The target is an excisionase family DNA binding protein from Prosthecobacter.

Target sequence: MPTTDHPIVPTQSDVLLAQKSYRILGKLSEGRDAPMGIKIGGQEVEIPGVLCGILFDALAKVAEGKGVALKSIEEEVSPQEAAELLNVSRPFAARLFDEGAFPSRKVGSHRRALASEVIAYKEREKQARLKALEELAAYDQSLNLGIQ

Starting minibinder sequence: HEEEEEEEEISEEELKELIQKIKISIERIIKLIKDFMELYNEYENAGDKAEIMRTLYYLEKRLKKAKEKLDEAILKLEKQ

Co-folded model of the target and the binder:
Amino acid sequence: MPTTDHPIVPTQSDVLLAQKSYRILGKLSEGRDAPMGIKIGGQEVEIPGVLCGILFDALAKVAEGKGVALKSIEEEVSPQEAAELLNVSRPFAARLFDEGAFPSRKVGSHRRALASEVIAYKEREKQARLKALEELAAYDQSLNLGIQ
Amino acid sequence: HEEEEEEEEISEEELKELIQKIKISIERIIKLIKDFMELYNEYENAGDKAEIMRTLYYLEKRLKKAKEKLDEAILKLEKQ
Repeated sequence: MPTTDHPIVPTQSDVLLAQKSYRILGKLSEGRDAPMGIKIGGQEVEIPGVLCGILFDALAKVAEGKGVALKSIEEEVSPQEAAELLNVSRPFAARLFDEGAFPSRKVGSHRRALASEVIAYKEREKQARLKALEELAAYDQSLNLGIQ
Repeated sequence: HEEEEEEEEISEEELKELIQKIKISIERIIKLIKDFMELYNEYENAGDKAEIMRTLYYLEKRLKKAKEKLDEAILKLEKQ
């Protein structure tokens, strides 16, 4: 019997709740990849930051009235699968392969990369952007001190 | 002299240097805004887009403040 990946089709109440939850989480979260805690039956459970992004995405889709389904990733991915994994356009993902943004290889005429390397790329780019923002803030802070 | 005779805390040379440093900050902010706008267009999920929008709001506020500081410094230089 094939394992079924049943799409979740939201009810009207699901849509309304997702809209409210998405708005609230957008205001309160430190970022979509930060770990968060939930309370289940009196126990605190910390949700890994890697899964919090999936939660945000699911809430956004349900808030739009769209159905959702989870897909597990393969160990290696094609440019199309990498685009889906990164949630970017396929042309953008293909450029990442061409530019060597992460290790890749050819299997016949097809390009493949480890899913872990594609995910690590996303994290490296996020950290580089955060670092650039931190450096800007430090530079601007030095200008305030010079004015004082 | 009835005007304040406080020592200028910033010499003319220091003020010119400050103006150049603020211009560098403005250039860096504008470049980051452009980079994040490009990422906004390339990402397709709402969570990533929302985070980018928060960052763009932050950068726009900093740009406004840097522009105000630049105007203040230029005005002070012109009065010397």

Every structure and binding outcome described here is computed, and none has been measured.

## Step 1: Position 43

Y43W is predicted to diminish binding sharply. In the starting design, our first baseline, the binder's loop residue Tyr43 rests against target Val88. With tryptophan the complex cannot be modelled reliably, so the new contacts are unknown, though the larger ring may not fit here.

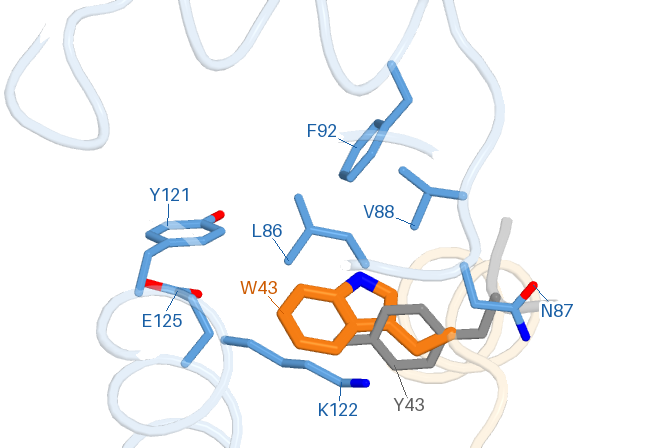
Y43W near target Asn87, Val88 and Lys122, with the old side chain gray, the new one orange and target residues blue. In every panel, a dashed line is a polar contact in that particular model; the discussion ignores those that don't recur across predictions.

## Step 2: Position 18

With L18E, predicted binding falls. Leu18, in the binder's first helix, lies against target Leu143, whereas glutamate finds no lasting partner. A charged group is probably a poor match for this hydrophobic neighbour.

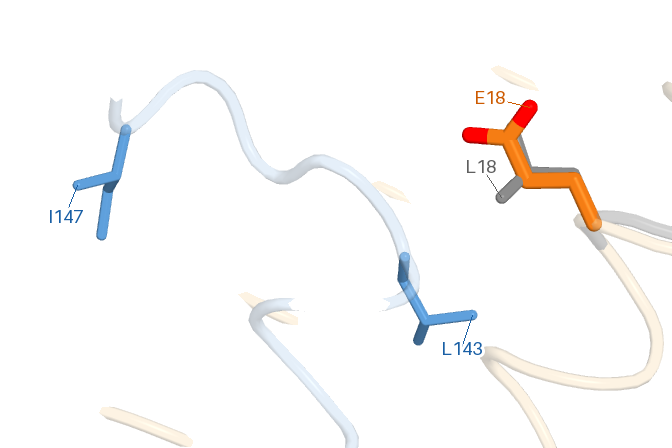
L18E beside target Leu143 and Ile147.

## Step 3: Positions 42, 48 and 58

E42A + D48E + Y58W is predicted to boost binding and becomes the baseline. Binder Ala42 gives up glutamate's salt bridge to target Arg95, but stays against Phe92 and now bonds backbone to backbone with Ser89. In the binder's second helix, Glu48 preserves the salt bridge to target Lys122, and Trp58 covers target Leu133 and Ala137, where tyrosine only grazed the latter. Binder Asn45 loses target Asn87. Broader hydrophobic contact may help, but no substitution can be credited separately.

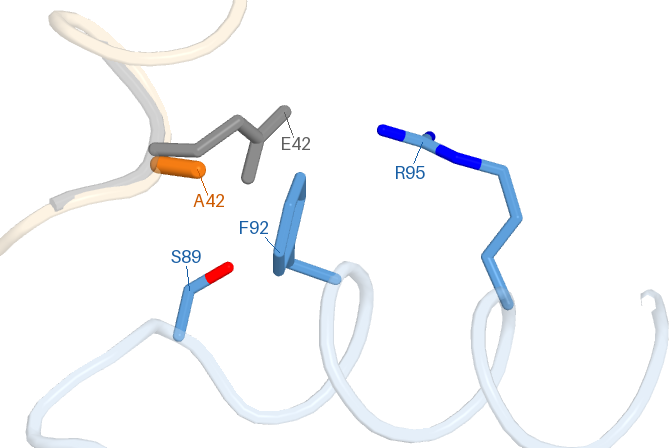
E42A among target Ser89, Phe92 and Arg95.

## Step 4: Position 44

A further predicted boost comes from E44T, which is carried forward. Binder Thr44 keeps glutamate's backbone hydrogen bond to target Asn87 and its contact with Val88, while leaving Ser89. It adds a hydrogen bond to the Asn87 backbone, and binder Asn45 returns to that residue. The short hydroxyl-bearing side chain plausibly secures one loop against the other.

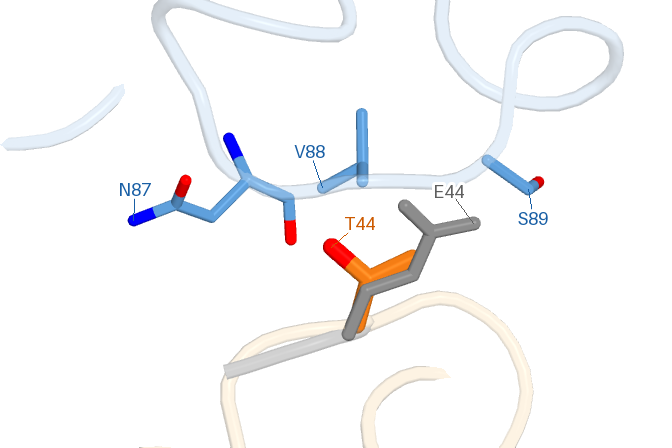
E44T alongside target Asn87, Val88 and Ser89.

## Step 5: Positions 20, 44 and 73

Q20A + T44E + A73L is predicted to diminish binding. Binder positions 20 and 73 engage the target neither before nor after. Restoring Glu44 removes threonine's hydrogen bond to the backbone of target Asn87, the likeliest cause given step 4, even though binder Trp58 gains target Leu136.

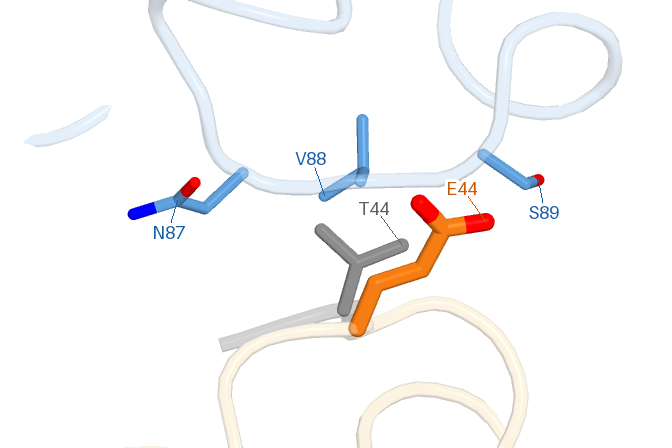
T44E next to target Asn87, Val88 and Ser89.

## Step 6: Positions 6, 31 and 62

E6R + K31A + R62Q leaves predicted binding about the same, and the baseline stands. Binder positions 6 and 31 remain outside the interface. Binder Arg62 contacts target Ala137 and forms a salt bridge with Asp140, which glutamine merely brushes. The bridge may be dispensable, or offset by binder Trp58 reaching target Leu136.

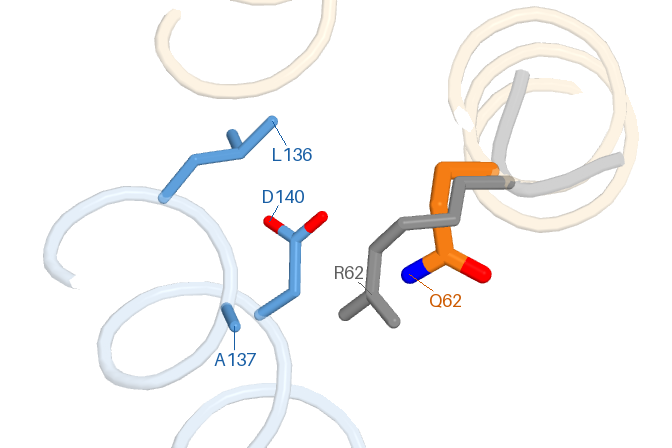
R62Q near target Leu136, Ala137 and Asp140.

## Step 7: Positions 38, 42 and 59

For E38D + A42P + L59M, the model predicts greatly diminished binding and yields no trustworthy complex. In the baseline, binder Glu38 pairs with target Arg95, Leu59 meets target Leu133, and Ala42 bonds to the target's Ser89 backbone. Proline lacks an amide hydrogen and distorts helices, making it a natural suspect, although the other substitutions may contribute.

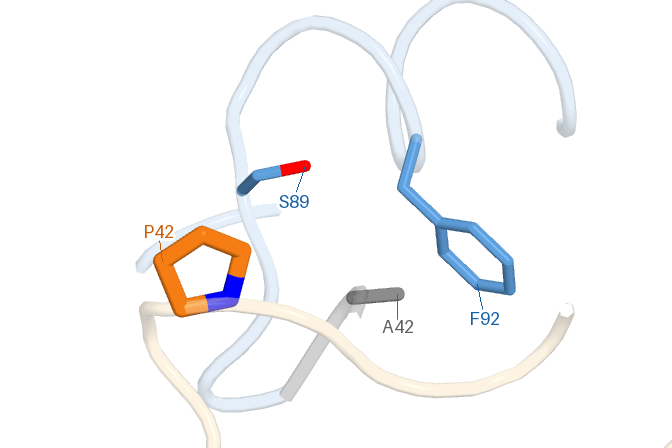
A42P laid onto the earlier design's pose, beside target Ser89 and Phe92.

## Step 8: Position 22

I22V has little effect on predicted binding and is not retained. Binder Ile22 only skims target Leu143, and valine skims both Leu143 and Leu145. With such marginal contact, losing a methyl group apparently costs little.

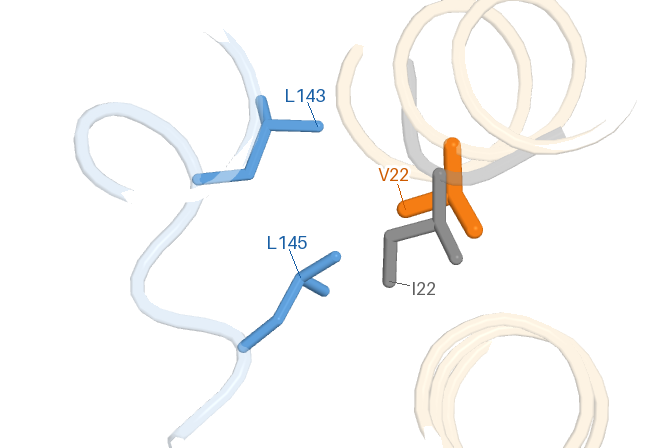
I22V beside target Leu143 and Leu145.

## Step 9: Positions 18, 44 and 49

Binding is predicted to diminish with L18E + T44E + K49R. Binder Glu18 again abandons target Leu143, and Glu44 touches target Val88 and Ser89 but loses its hydrogen bonding to Asn87. Binder position 49 stays clear of the target. The result agrees with steps 2 and 4, each of which disfavors one of these glutamates.

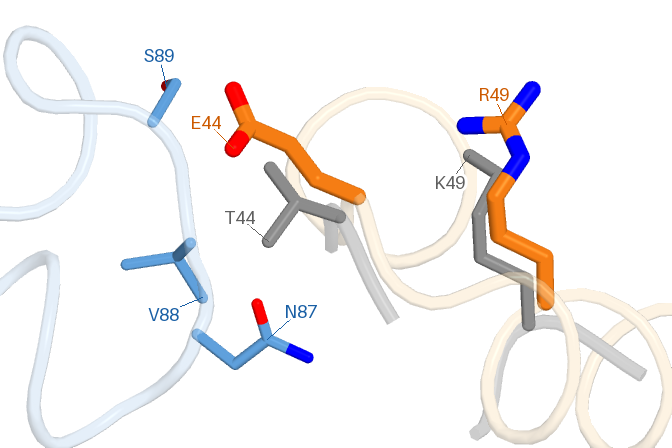
T44E and K49R, shown with target Asn87, Val88 and Ser89.

## Step 10: Positions 18, 36 and 48

L18F + F36Y + E48R is predicted to diminish binding severely. Binder Phe18 maintains the contact with target Leu143, and Tyr36 those with target Arg129 and Leu133. Arg48, however, loses the salt bridge to target Lys122 and may repel it. The binder's loop also loosens: Tyr43 leaves that lysine, while Thr44 and Asn45 lose interactions with target Asn87. Charge reversal is a plausible, though not isolated, cause.

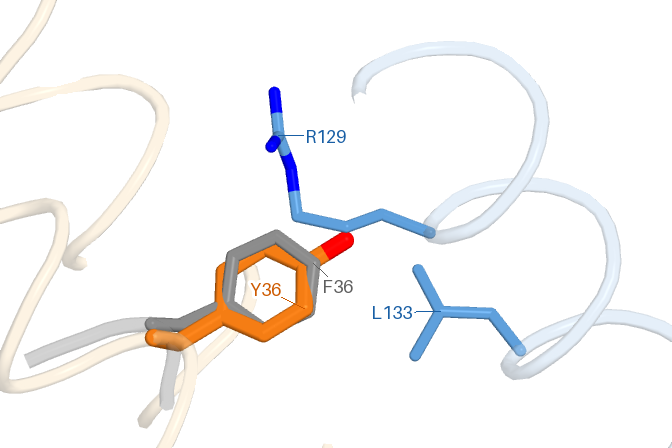
F36Y against target Arg129 and Leu133.

## Step 11: Positions 42, 43 and 48

A42S + Y43L + E48D lowers predicted binding. Binder Ser42 behaves much like alanine, but Leu43 only grazes target Asn87 and Val88, where tyrosine lay against Val88 and Lys122. Binder Asp48 also loses Lys122. Since aspartate made that salt bridge in the starting design, its shorter length cannot be the whole explanation.

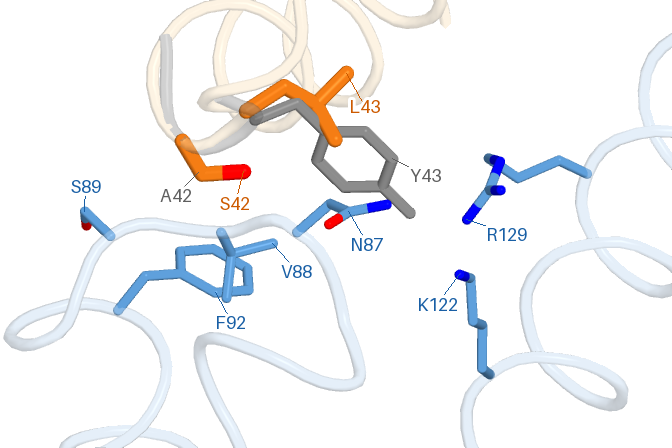
A42S and Y43L near target Val88, Ser89, Phe92 and Lys122.

## Step 12: Positions 25, 36 and 48

The prediction for S25N + F36L + E48L is diminished binding. Binder Asn25 reproduces serine's contact with target Tyr139 and hydrogen bond to Asp140. Leu36 keeps target Arg129 but releases Leu133, and Leu48 trades the bridge to target Lys122 for contact with Asn87. Other contacts shift too, with binder Ile24 leaving target Tyr139 and binder Tyr43 leaving Lys122, so the cause may be distributed.

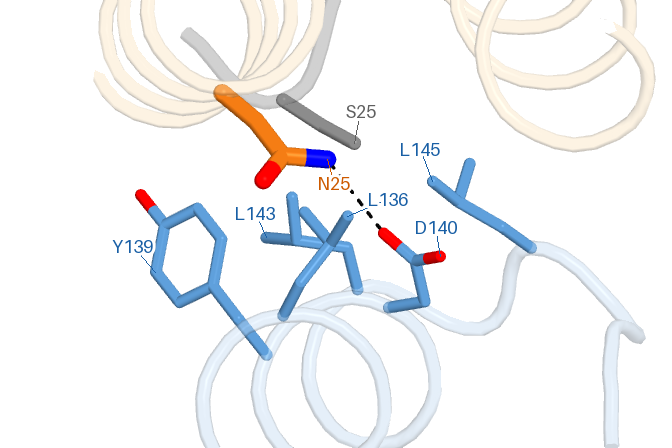
S25N near target Leu136, Tyr139 and Asp140.

## Step 13: Positions 58, 59 and 62

A steep drop in predicted binding follows W58F + L59F + R62W. Binder Phe58 loses tryptophan's hold on target Leu133 and Ala137, while Phe59 stays on Leu133. Trp62 lies against target Leu136 and Asp140 without a salt bridge. Binder Leu32, Phe36 and Thr55 all lose contacts with the same target helix, suggesting that the new rings disturb the fit of the whole face.

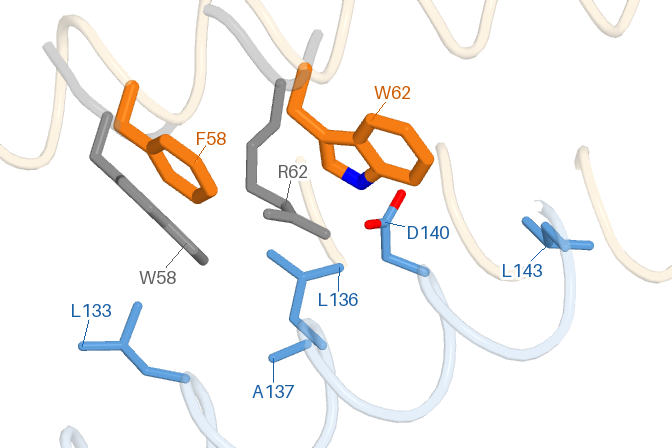
R62W and W58F along target Leu133, Leu136, Ala137 and Asp140.

## Step 14: Positions 38, 44 and 45

E38D + T44N + N45G is predicted to diminish binding. Binder Asn44 retains the backbone pairing with target Asn87 and bonds to the Val88 backbone, but Gly45 has little contact with Asn87. The shorter Asp38 no longer reaches target Arg95, and binder Tyr43 and Glu48 both lose target Lys122. These losses seem to outweigh new contacts with target Leu136 and Leu145.

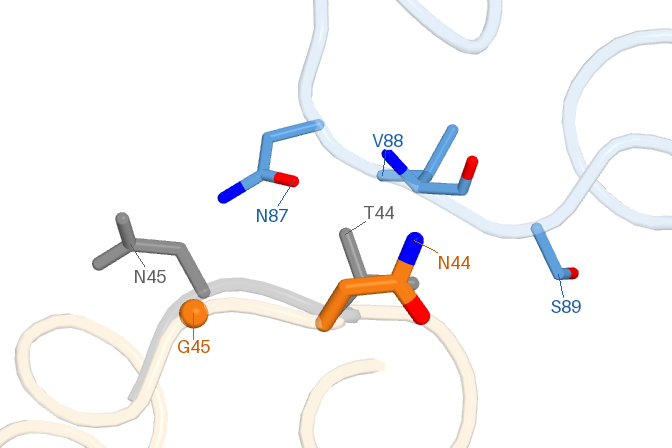
T44N and N45G beside target Asn87, Val88 and Ser89.

## Step 15: Positions 14, 42 and 48

Predicted binding also declines with E14M + A42Q + E48Q. Binder position 14 remains unengaged, and Gln42 keeps alanine's contacts while adding a hydrogen bond to target Ser89. Neutral Gln48 bonds to target Asn87 in place of Lys122, which binder Tyr43 also leaves. The new hydrogen bonds apparently fail to compensate for the lost charge pair.

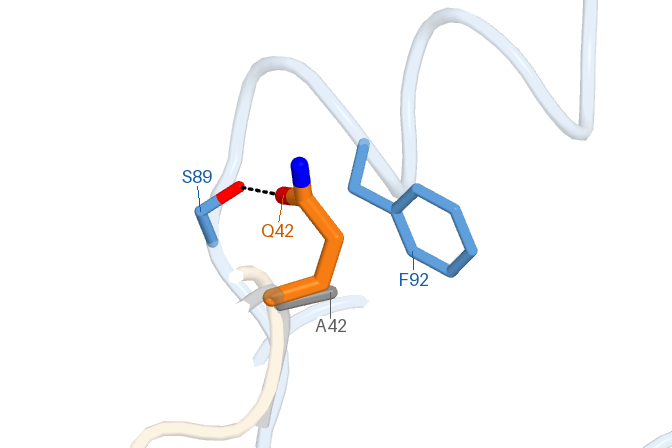
A42Q beside target Ser89 and Phe92.

## Step 16: Positions 8, 22 and 36

E8P + I22R + F36N makes no clear difference to predicted binding, so the baseline holds. Binder position 8 stays away from the target. Asn36 surrenders most of phenylalanine's contact with target Arg129 and Leu133. Arg22, however, lies along target Leu143 and hydrogen bonds to its backbone and to Asn144, while binder Leu39 and Trp58 gain target Phe92 and Leu136, respectively. Gains and losses may cancel.

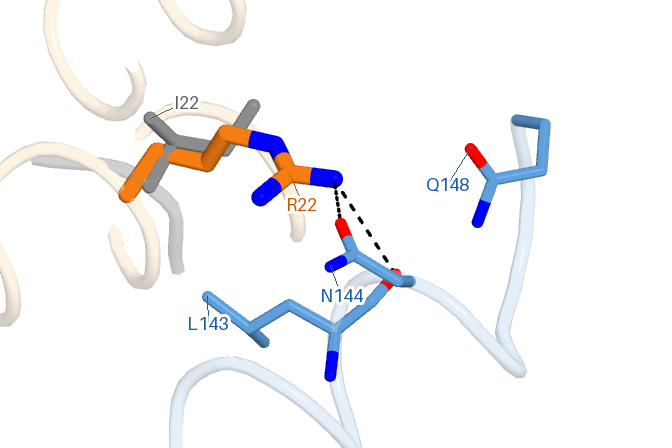
I22R near target Leu143, Asn144 and Gln148.

## Step 17: Positions 14, 18 and 38

With E14V + L18F + E38Y, predicted binding is essentially unchanged, and the variant is not adopted. Binder Val14, like glutamate, has no partner, and Phe18 extends from target Leu143 to Leu145. Tyr38 replaces the salt bridge to target Arg95 with a hydrogen bond and leans against Phe92, suggesting that reach can stand in for charge here.

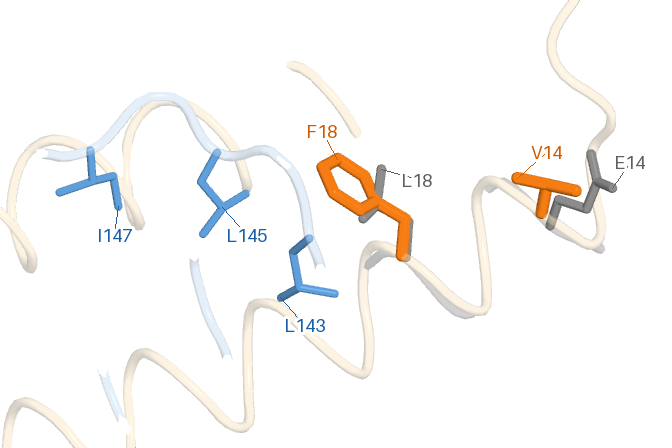
L18F and E14V, shown with target Leu143, Leu145 and Ile147.

## The final design and the target's preferences

The best design is the step 4 baseline, carrying E42A + E44T + D48E + Y58W. Its interface is modelled with confidence, and it is predicted to bind far better than the starting design.

Final sequence: HEEEEEEEEISEEELKELIQKIKISIERIIKLIKDFMELYNAYTNAGEKAEIMRTLYWLEKRLKKAKEKLDEAILKLEKQ

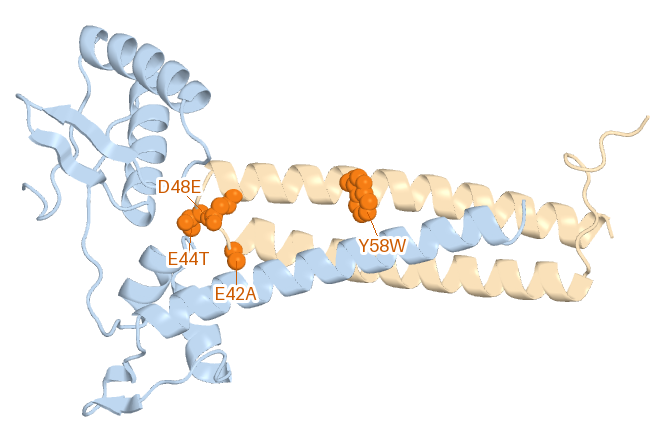
The final complex, with the target pale blue, the binder pale orange and side chains that differ from the start as orange spheres.

Along the target helix from Arg129 to Leu143, the predictions favor a largely hydrophobic binder face. Binder Leu18 meets target Leu143, Ile24 and Ser25 meet Tyr139, Ile29 and Leu32 meet Leu136, and Phe36, Thr55, Trp58 and Leu59 gather around Leu133. Binder positions 22, 36 and 62 show some tolerance, the last two only within combined substitutions.

At the target's Asn87 to Ser89 loop, the predictions favor backbone pairing through binder Ala42 and Thr44, with Tyr43 between them and threonine supplying a further hydrogen bond. They also favor glutamate at binder position 48, facing target Lys122, and a long hydrogen-bonding side chain at 38, facing target Arg95.

The clearest binder substitutions to avoid are tryptophan at 43 and glutamate at 18 or 44. Less certainly, since they appear only in combinations, the predictions disfavor proline at 42, aspartate at 38, a neutral or positive residue at 48, and the joint replacement of Trp58, Leu59 and Arg62 with other aromatic side chains.